# Mutating a minibinder against the U-box domain of ubiquitin conjugation factor E4 B

The target is the U-box domain of human ubiquitin conjugation factor E4 B.

Target sequence: DAPDEFRDPLMDTLMTDPVRLPSGTIMDRSIILRHLLNSPTDPFNRQTLTESMLEPVPELKEQIQAWMREKQNS

Starting binder: SLSPEELIEKIYEVIDELEKLEPELSPEDAEIVKDQIRYLREFIERARNAMGKVSEDIIRDDLEFVLRLARLFLKIMREKAAAYAAAQ

Predicted complex (target, then binder):
Amino acid sequence: DAPDEFRDPLMDTLMTDPVRLPSGTIMDRSIILRHLLNSPTDPFNRQTLTESMLEPVPELKEQIQAWMREKQNS
Amino acid sequence: SLSPEELIEKIYEVIDELEKLEPELSPEDAEIVKDQIRYLREFIERARNAMGKVSEDIIRDDLEFVLRLARLFLKIMREKAAAYAAAQ
């Protein structure tokens, strides 16, 4: 199974597009976008949040992709 | 799977736990918790008002998602309360 840091903290699924919220939490983009349908807020500091405020985490995305490639080859 | 009413009950359980946690948090985090509780109560009312107007499956999916969010929020706040206590 994937390391905890590669999994979305809400759904516990392997992240495909990790993003950092202004509160500092890293989540999968699709999952935080799902939240924004309910409320335009960062759920962990309750401040206003729009999609444009999400910061991609490309280093983590590459780590996850490398891990997946290694699991496929073993 | 849980009914909408059962899911609402579980969200109220998280609200109760958040209320118990408030005195153990920093003033800033306690205000965040109060705001989250307000949001959760408002969300529950919207879900109740949607019953009979929106598909039960949609309402259940929303409630399940928000319950997961509420539980994660509680976990984070418990960690913050422990850190605050250790700093005192």

All structures and binding outcomes here are computed, not measured.

## Step 1: Q36T

The Q36T variant shows a slight predicted gain in binding over the starting design. On binder helix 2, Gln36 packs against target Arg46 and hydrogen-bonds to it and to the Pro43 backbone. Threonine only grazes Pro43, but binder Leu69 gains contact with target His35, so the shorter side chain may let the surfaces settle together. This variant becomes the baseline, the best design so far.

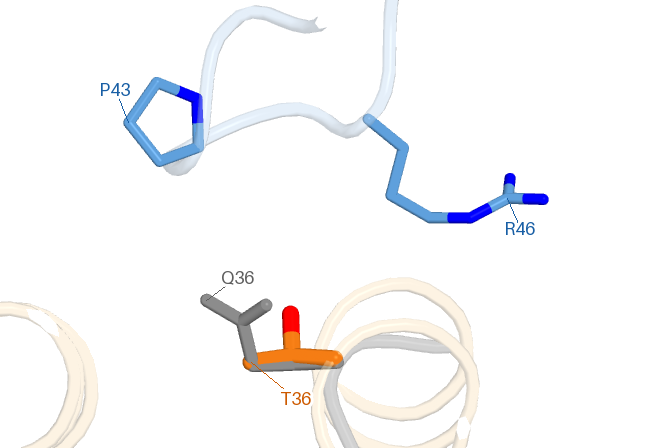
Q36T, with the old side chain in gray, the new one in orange, and target Pro43 and Arg46 in blue. In every panel, a dashed line is a polar contact in that particular model; the description keeps to bonds found in a majority of the models.

## Step 2: D61S

The predicted affinity with D61S roughly equals that of the baseline. Binder Asp61, on helix 3, scarcely meets target Arg34, whereas serine forms backbone and side-chain hydrogen bonds with it. These may do little more than replace bonds to water. The baseline is unchanged.

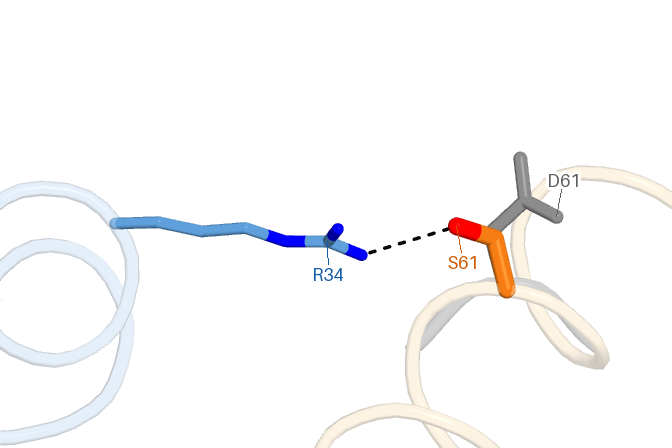
D61S beside target Arg34.

## Step 3: D35W/R68W/M77Y

The D35W/R68W/M77Y form is predicted to grip the target far less tightly. In the baseline, binder Asp35 rests against target Arg46, and binder Met77 brushes target Phe44. Binder Arg68 lies against target Leu10 and Met11 and hydrogen-bonds to the Leu10 backbone. The bulkier variant cannot be placed reliably, and no single mutation can be blamed. It is discarded.

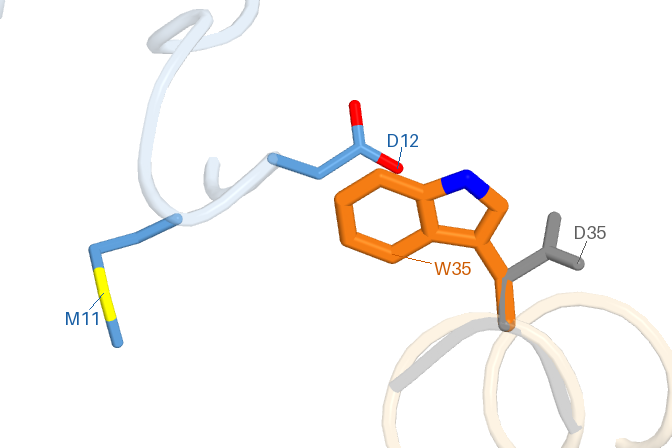
D35W, with the old binder overlaid on the new pose, near target Met11 and Asp12.

## Step 4: I11L/R78E

For predicted binding, I11L/R78E is detrimental. Neither binder position, on helices 1 and 3 respectively, contacts the target consistently before or after. However, binder Phe65 loses target Ile31, and binder Arg38 approaches the likewise positive target Arg46. The effect appears indirect, and the pair is dropped.

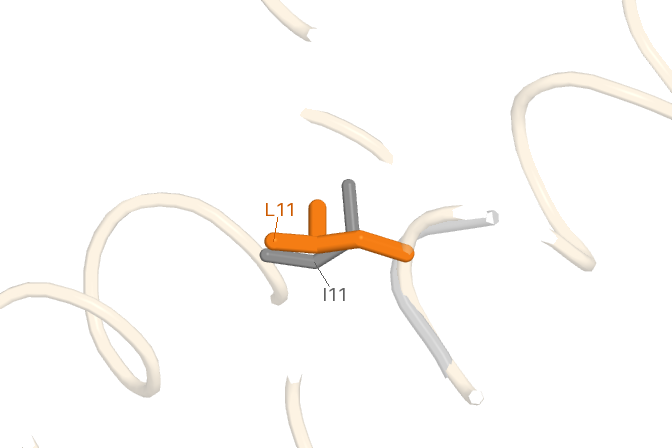
I11L, with no target residue close enough to draw.

## Step 5: D35Y/Y39H/F65W

Compared with the baseline, the binder carrying D35Y/Y39H/F65W shows a large loss of predicted affinity. Beforehand, binder Asp35 and Tyr39 meet target Arg46 and Ser39 respectively, while binder Phe65 nestles among target Leu10, Ile31, Arg34 and His35. Afterward, no dependable binding arrangement emerges. Tryptophan may be too large for that site, although the other mutations could also be responsible. None is kept.

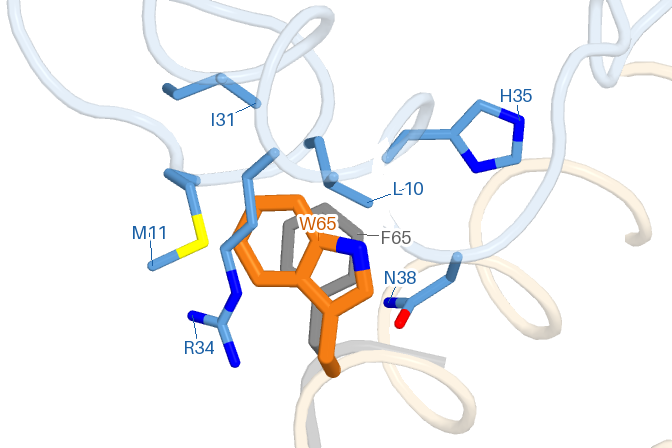
F65W among target Leu10, Met11, Ile31, Arg34, His35 and Asn38.

## Step 6: Y39S/R68F

When binding is modelled for Y39S/R68F, the result is a large loss, and the binder's placement becomes uncertain. Serine removes the ring that meets target Ser39, and a phenylalanine side chain cannot donate arginine's hydrogen bond to the target Leu10 backbone. Either could matter, and the baseline stands.

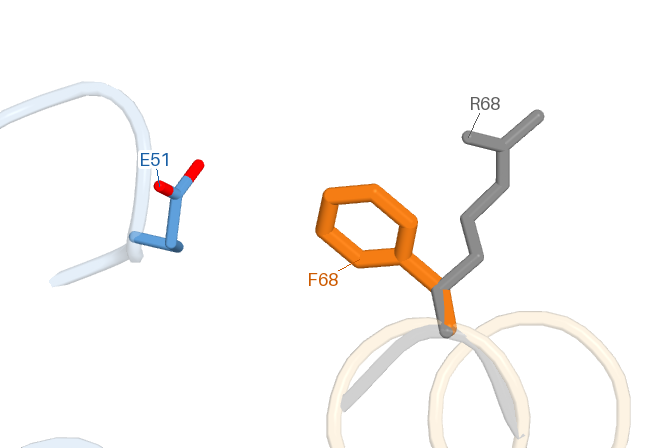
R68F, with the old binder overlaid on the new pose, near target Glu51.

## Step 7: D35W/R68F

The computed affinity with D35W/R68F trails far behind that of the baseline. Aromatic rings replace the charged side chains facing target Arg46, Leu10 and Met11, and no well-defined complex results. Aromatics at this pair of positions are thus disfavored even with binder Met77 intact. Both mutations are rejected.

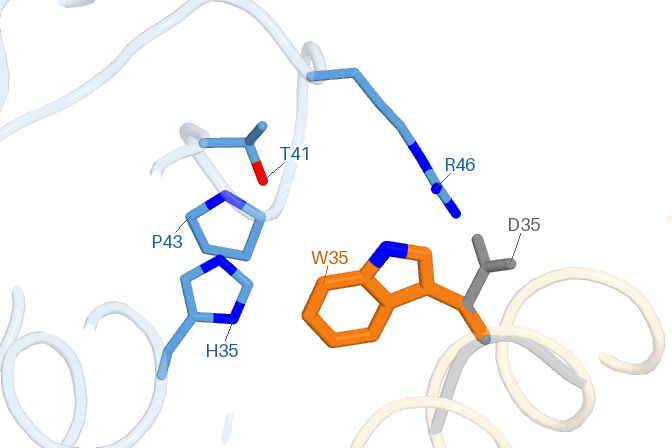
D35W, with the old binder overlaid on the new pose, near target His35, Thr41, Pro43 and Arg46.

## Step 8: E31S

The E31S form is expected to hold the target more tightly. Neither glutamate nor serine at this helix 2 position makes lasting contact with the target, so the contacts do not explain the gain. E31S joins the baseline.

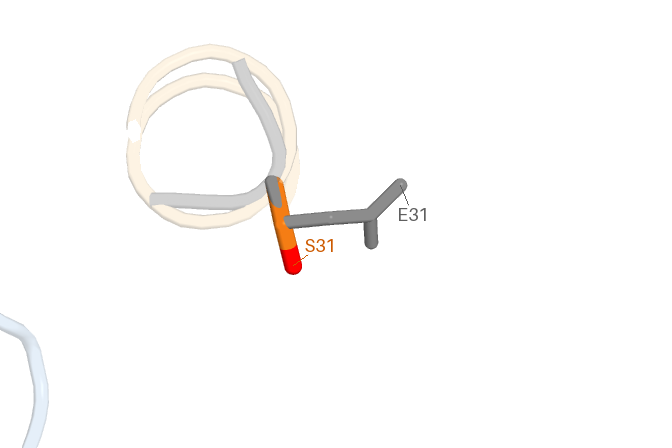
E31S, with no target residue near enough to show.

## Step 9: L69T

For modelled binding, L69T is strongly detrimental. Binder Leu69, on helix 3, fits among target Leu10, His35, Pro43 and Phe44, whereas the variant finds no convincing fit. Threonine is shorter, polar and less favorable in helices, and probably fills this largely nonpolar site poorly. Leucine stays.

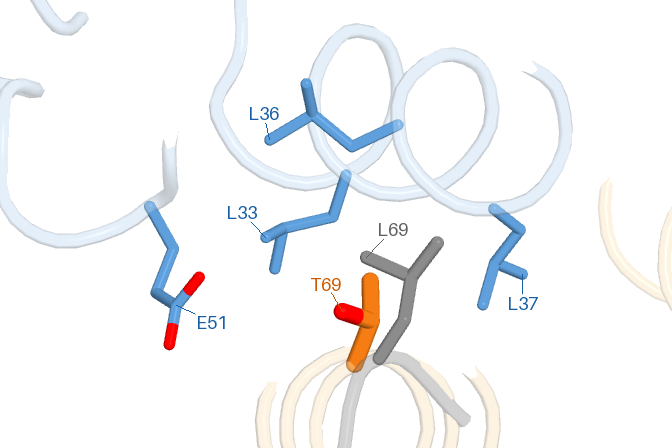
L69T, with the old binder overlaid on the new pose, near target Leu33, Leu36, Leu37 and Glu51.

## Step 10: Y39F

Relative to the baseline, the Y39F binder shows a large drop in predicted affinity. Binder Tyr39 now lies against target Ser39 and Arg46; phenylalanine meets Asn38 and Ser39 instead. Binder Phe43 and Arg46 also engage target Asn38, and binder Phe65 reaches target Met11.

Meanwhile, the binder loses Asp62's salt bridge to target Arg34, Arg68's hydrogen bond to target Leu10, and Leu69's contact with target Phe44. Removing just a hydroxyl apparently shifts the wider interface. Tyrosine is retained.

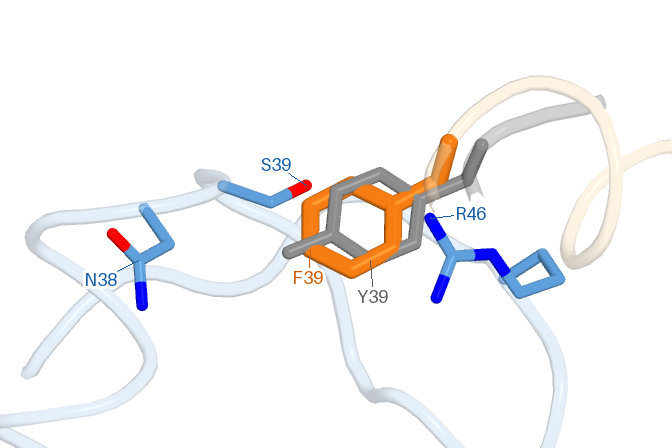
Y39F beside target Asn38, Ser39 and Arg46.

## Step 11: T36Y

Modelling T36Y gives a large loss in binding. Binder Thr36 only skims target Pro43 and Arg46. Tyrosine presses against that arginine, which also gains a salt bridge with binder Asp35. Yet binder Tyr39 loses target Arg46, binder Arg68 its bond to target Leu10, and binder Leu69 its contact with target Phe44. The ring may displace its neighbors, and it is not adopted.

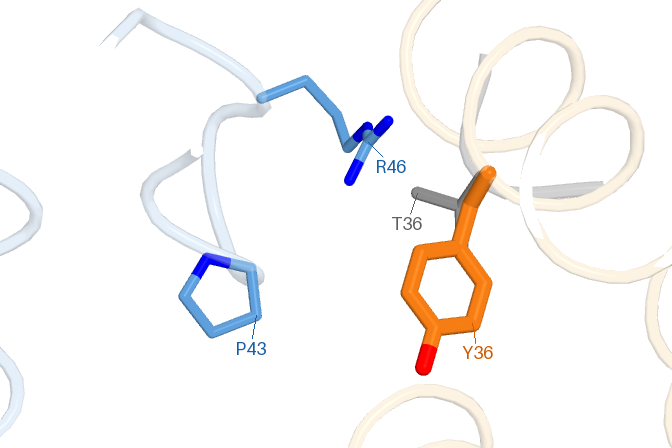
T36Y beside target Pro43 and Arg46.

## Step 12: D35Y

The predicted affinity with D35Y falls far below that of the baseline. Tyrosine, like aspartate, contacts target Arg46, but binder Tyr39 loses that arginine, while binder Phe65 picks up target Met11. The new ring may compete with Tyr39, or the lost negative charge may matter. The mutation is set aside.

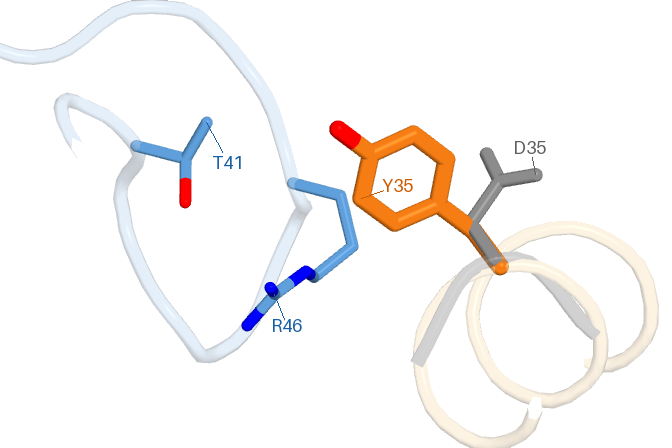
D35Y beside target Thr41 and Arg46.

## Step 13: F65G

The F65G form is predicted to bind far less tightly. Glycine has no side chain to replace the ring among target Leu10, Ile31, Arg34 and His35, and it may also loosen helix 3. No reliable complex emerges, and binder Phe65 is kept.

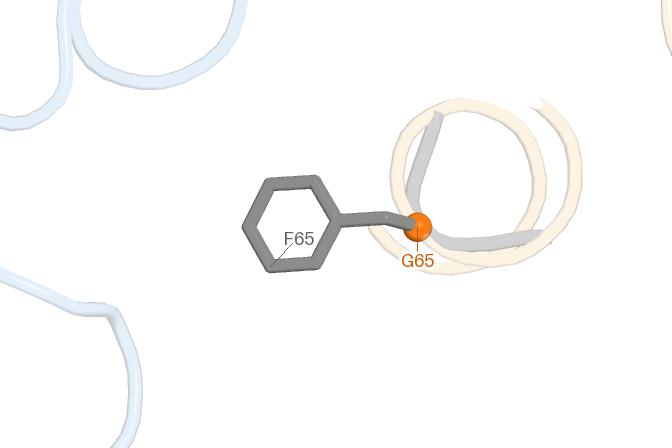
F65G, with the old binder overlaid on the new pose and no target residue close enough to draw.

## Step 14: F65D/F73I

For computed binding, F65D/F73I is highly detrimental. The binder docks differently: Asp65 has no stable partner, and residue 73 leaves target Phe44 for Leu33 and Leu37. Burying a charge in the Phe65 site is plausibly costly, though this pair does not isolate that effect. Neither mutation is carried forward.

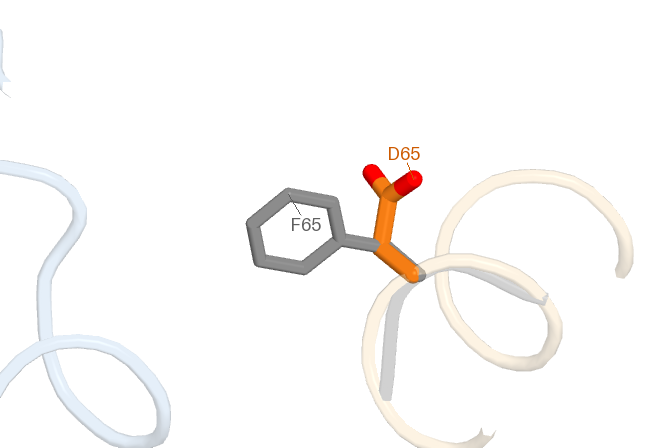
F65D, with the old binder overlaid on the new pose and no target residue near enough to show.

## Step 15: R68Y

Against the baseline, the R68Y binder shows a large loss of modelled affinity, and its position on the target is unresolved. Arginine's flexible chain lies along target Leu10 and Met11 while bonding to the Leu10 backbone, a combination that rigid tyrosine probably cannot reproduce. Arginine remains.

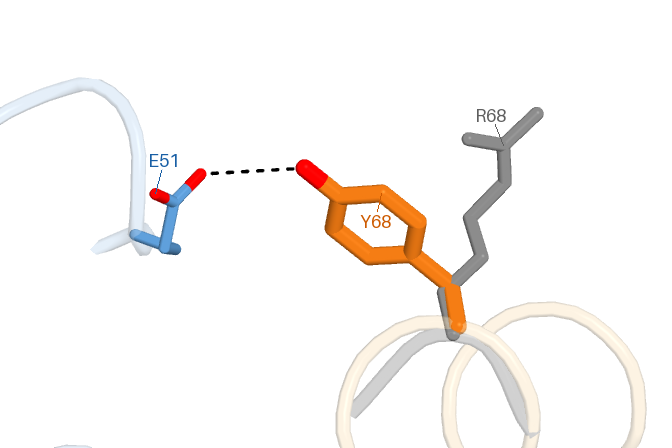
R68Y, with the old binder overlaid on the new pose, near target Glu51.

## Step 16: D35E/D61S/I76Y

For D35E/D61S/I76Y, the result is a predicted gain in binding. Binder Glu35 preserves the negative charge and packing at target Arg46, and binder Ser61 again hydrogen-bonds to target Arg34. Binder Tyr76 takes over isoleucine's contact with target Phe44, although binder Leu69 no longer reaches that ring.

D61S alone is neutral on an earlier baseline, so the longer acid or the aromatic pairing may contribute, but neither is tested separately. All three mutations enter the baseline.

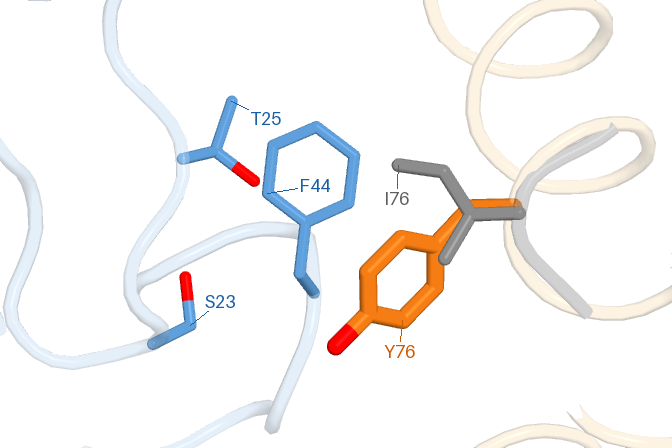
I76Y beside target Ser23, Thr25 and Phe44.

## Step 17: L69M/F73V

The predicted affinity with L69M/F73V exceeds that of the baseline. Binder Met69 keeps leucine's contacts with target Leu10, His35 and Pro43. Binder Val73, though smaller than phenylalanine, retains target Phe44 and adds Pro43. A flexible side chain and a compact one, a helical turn apart, may together follow this surface more closely. Both are carried forward.

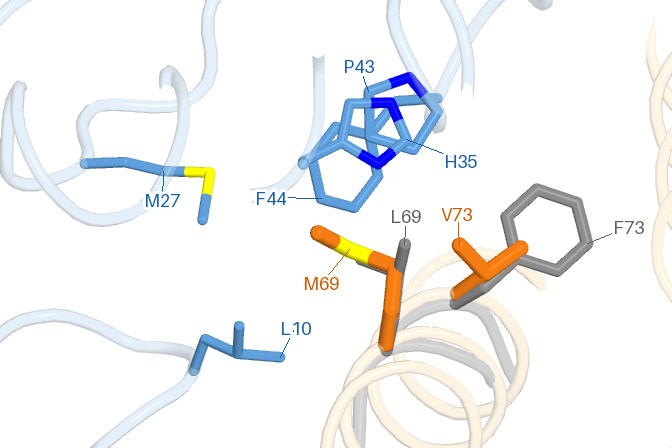
L69M/F73V among target Leu10, Met27, His35, Pro43 and Phe44.

## Step 18: E5N

The E5N form is expected to grip the target about as tightly as the baseline. Consistent with this, neither residue at this helix 1 position has a persistent target contact. The mutation is not kept.

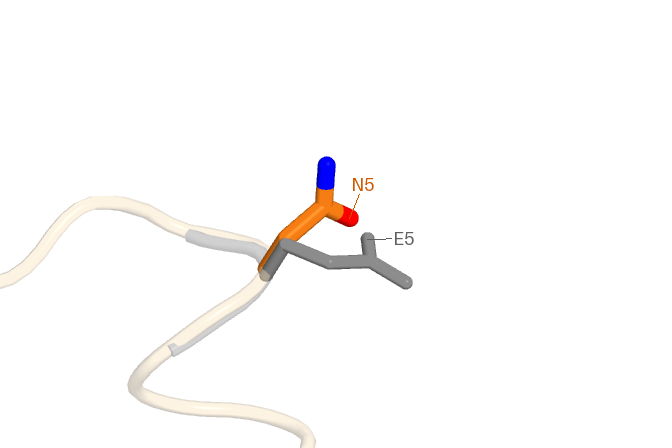
E5N, with no target residue close enough to draw.

## Step 19: I32H

For predicted binding, I32H is strongly detrimental. Binder Ile32, on helix 2, rests against target Asn45 and Arg46. Histidine keeps Asn45 and hydrogen-bonds to its backbone, but gives up Arg46. The polar bond apparently cannot make up for the lost packing, and isoleucine stays.

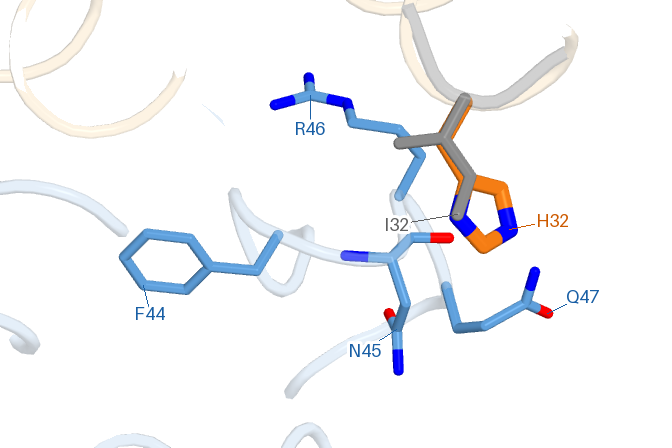
I32H beside target Phe44, Asn45, Arg46 and Gln47.

## The final design: E31S/D35E/Q36T/D61S/L69M/F73V/I76Y

The best design is the one from step 17. It has a confidently modelled interface and is predicted to bind far better than the starting binder.

Final sequence: SLSPEELIEKIYEVIDELEKLEPELSPEDASIVKETIRYLREFIERARNAMGKVSEDIIRSDLEFVLRMARLVLKYMREKAAAYAAAQ

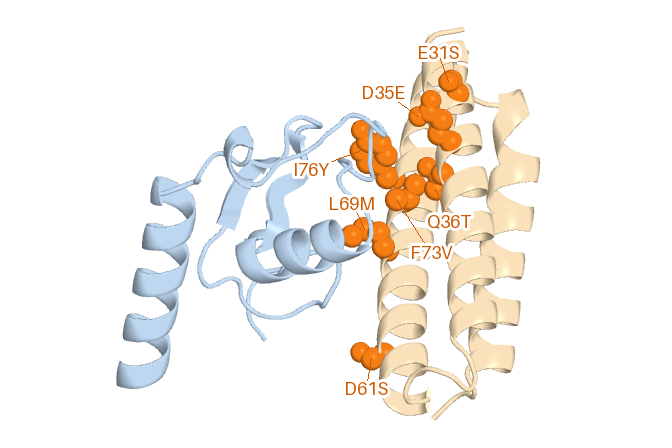
The final complex, with the target in pale blue, the binder in pale orange, and side chains that differ from the start as orange spheres.

## What this target wants from a binder

The predictions favor a nonpolar face on binder helix 3. Phe65 sits among target Leu10, Ile31, Arg34 and His35, while binder Met69, Leu72, Val73 and Tyr76 together cover target Pro9, Leu10, His35, Pro43 and Phe44. Polar contacts border this face: binder Arg68 bonds to the target Leu10 backbone, and target Arg34 takes a salt bridge from binder Asp62 and a hydrogen bond from Ser61.

On helix 2, around target Ser39, Asn45 and Arg46, they favor isoleucine at binder position 32, an acid at 35, compact threonine at 36 and tyrosine at 39. Serine is preferred to glutamate at 31, despite making no lasting contact.

The predictions disfavor tyrosine at 35, 36 or 68, histidine at 32, threonine at 69, and removal of the Phe65 ring or Tyr39 hydroxyl. They suggest judging any new contact by what it costs across the rest of the interface.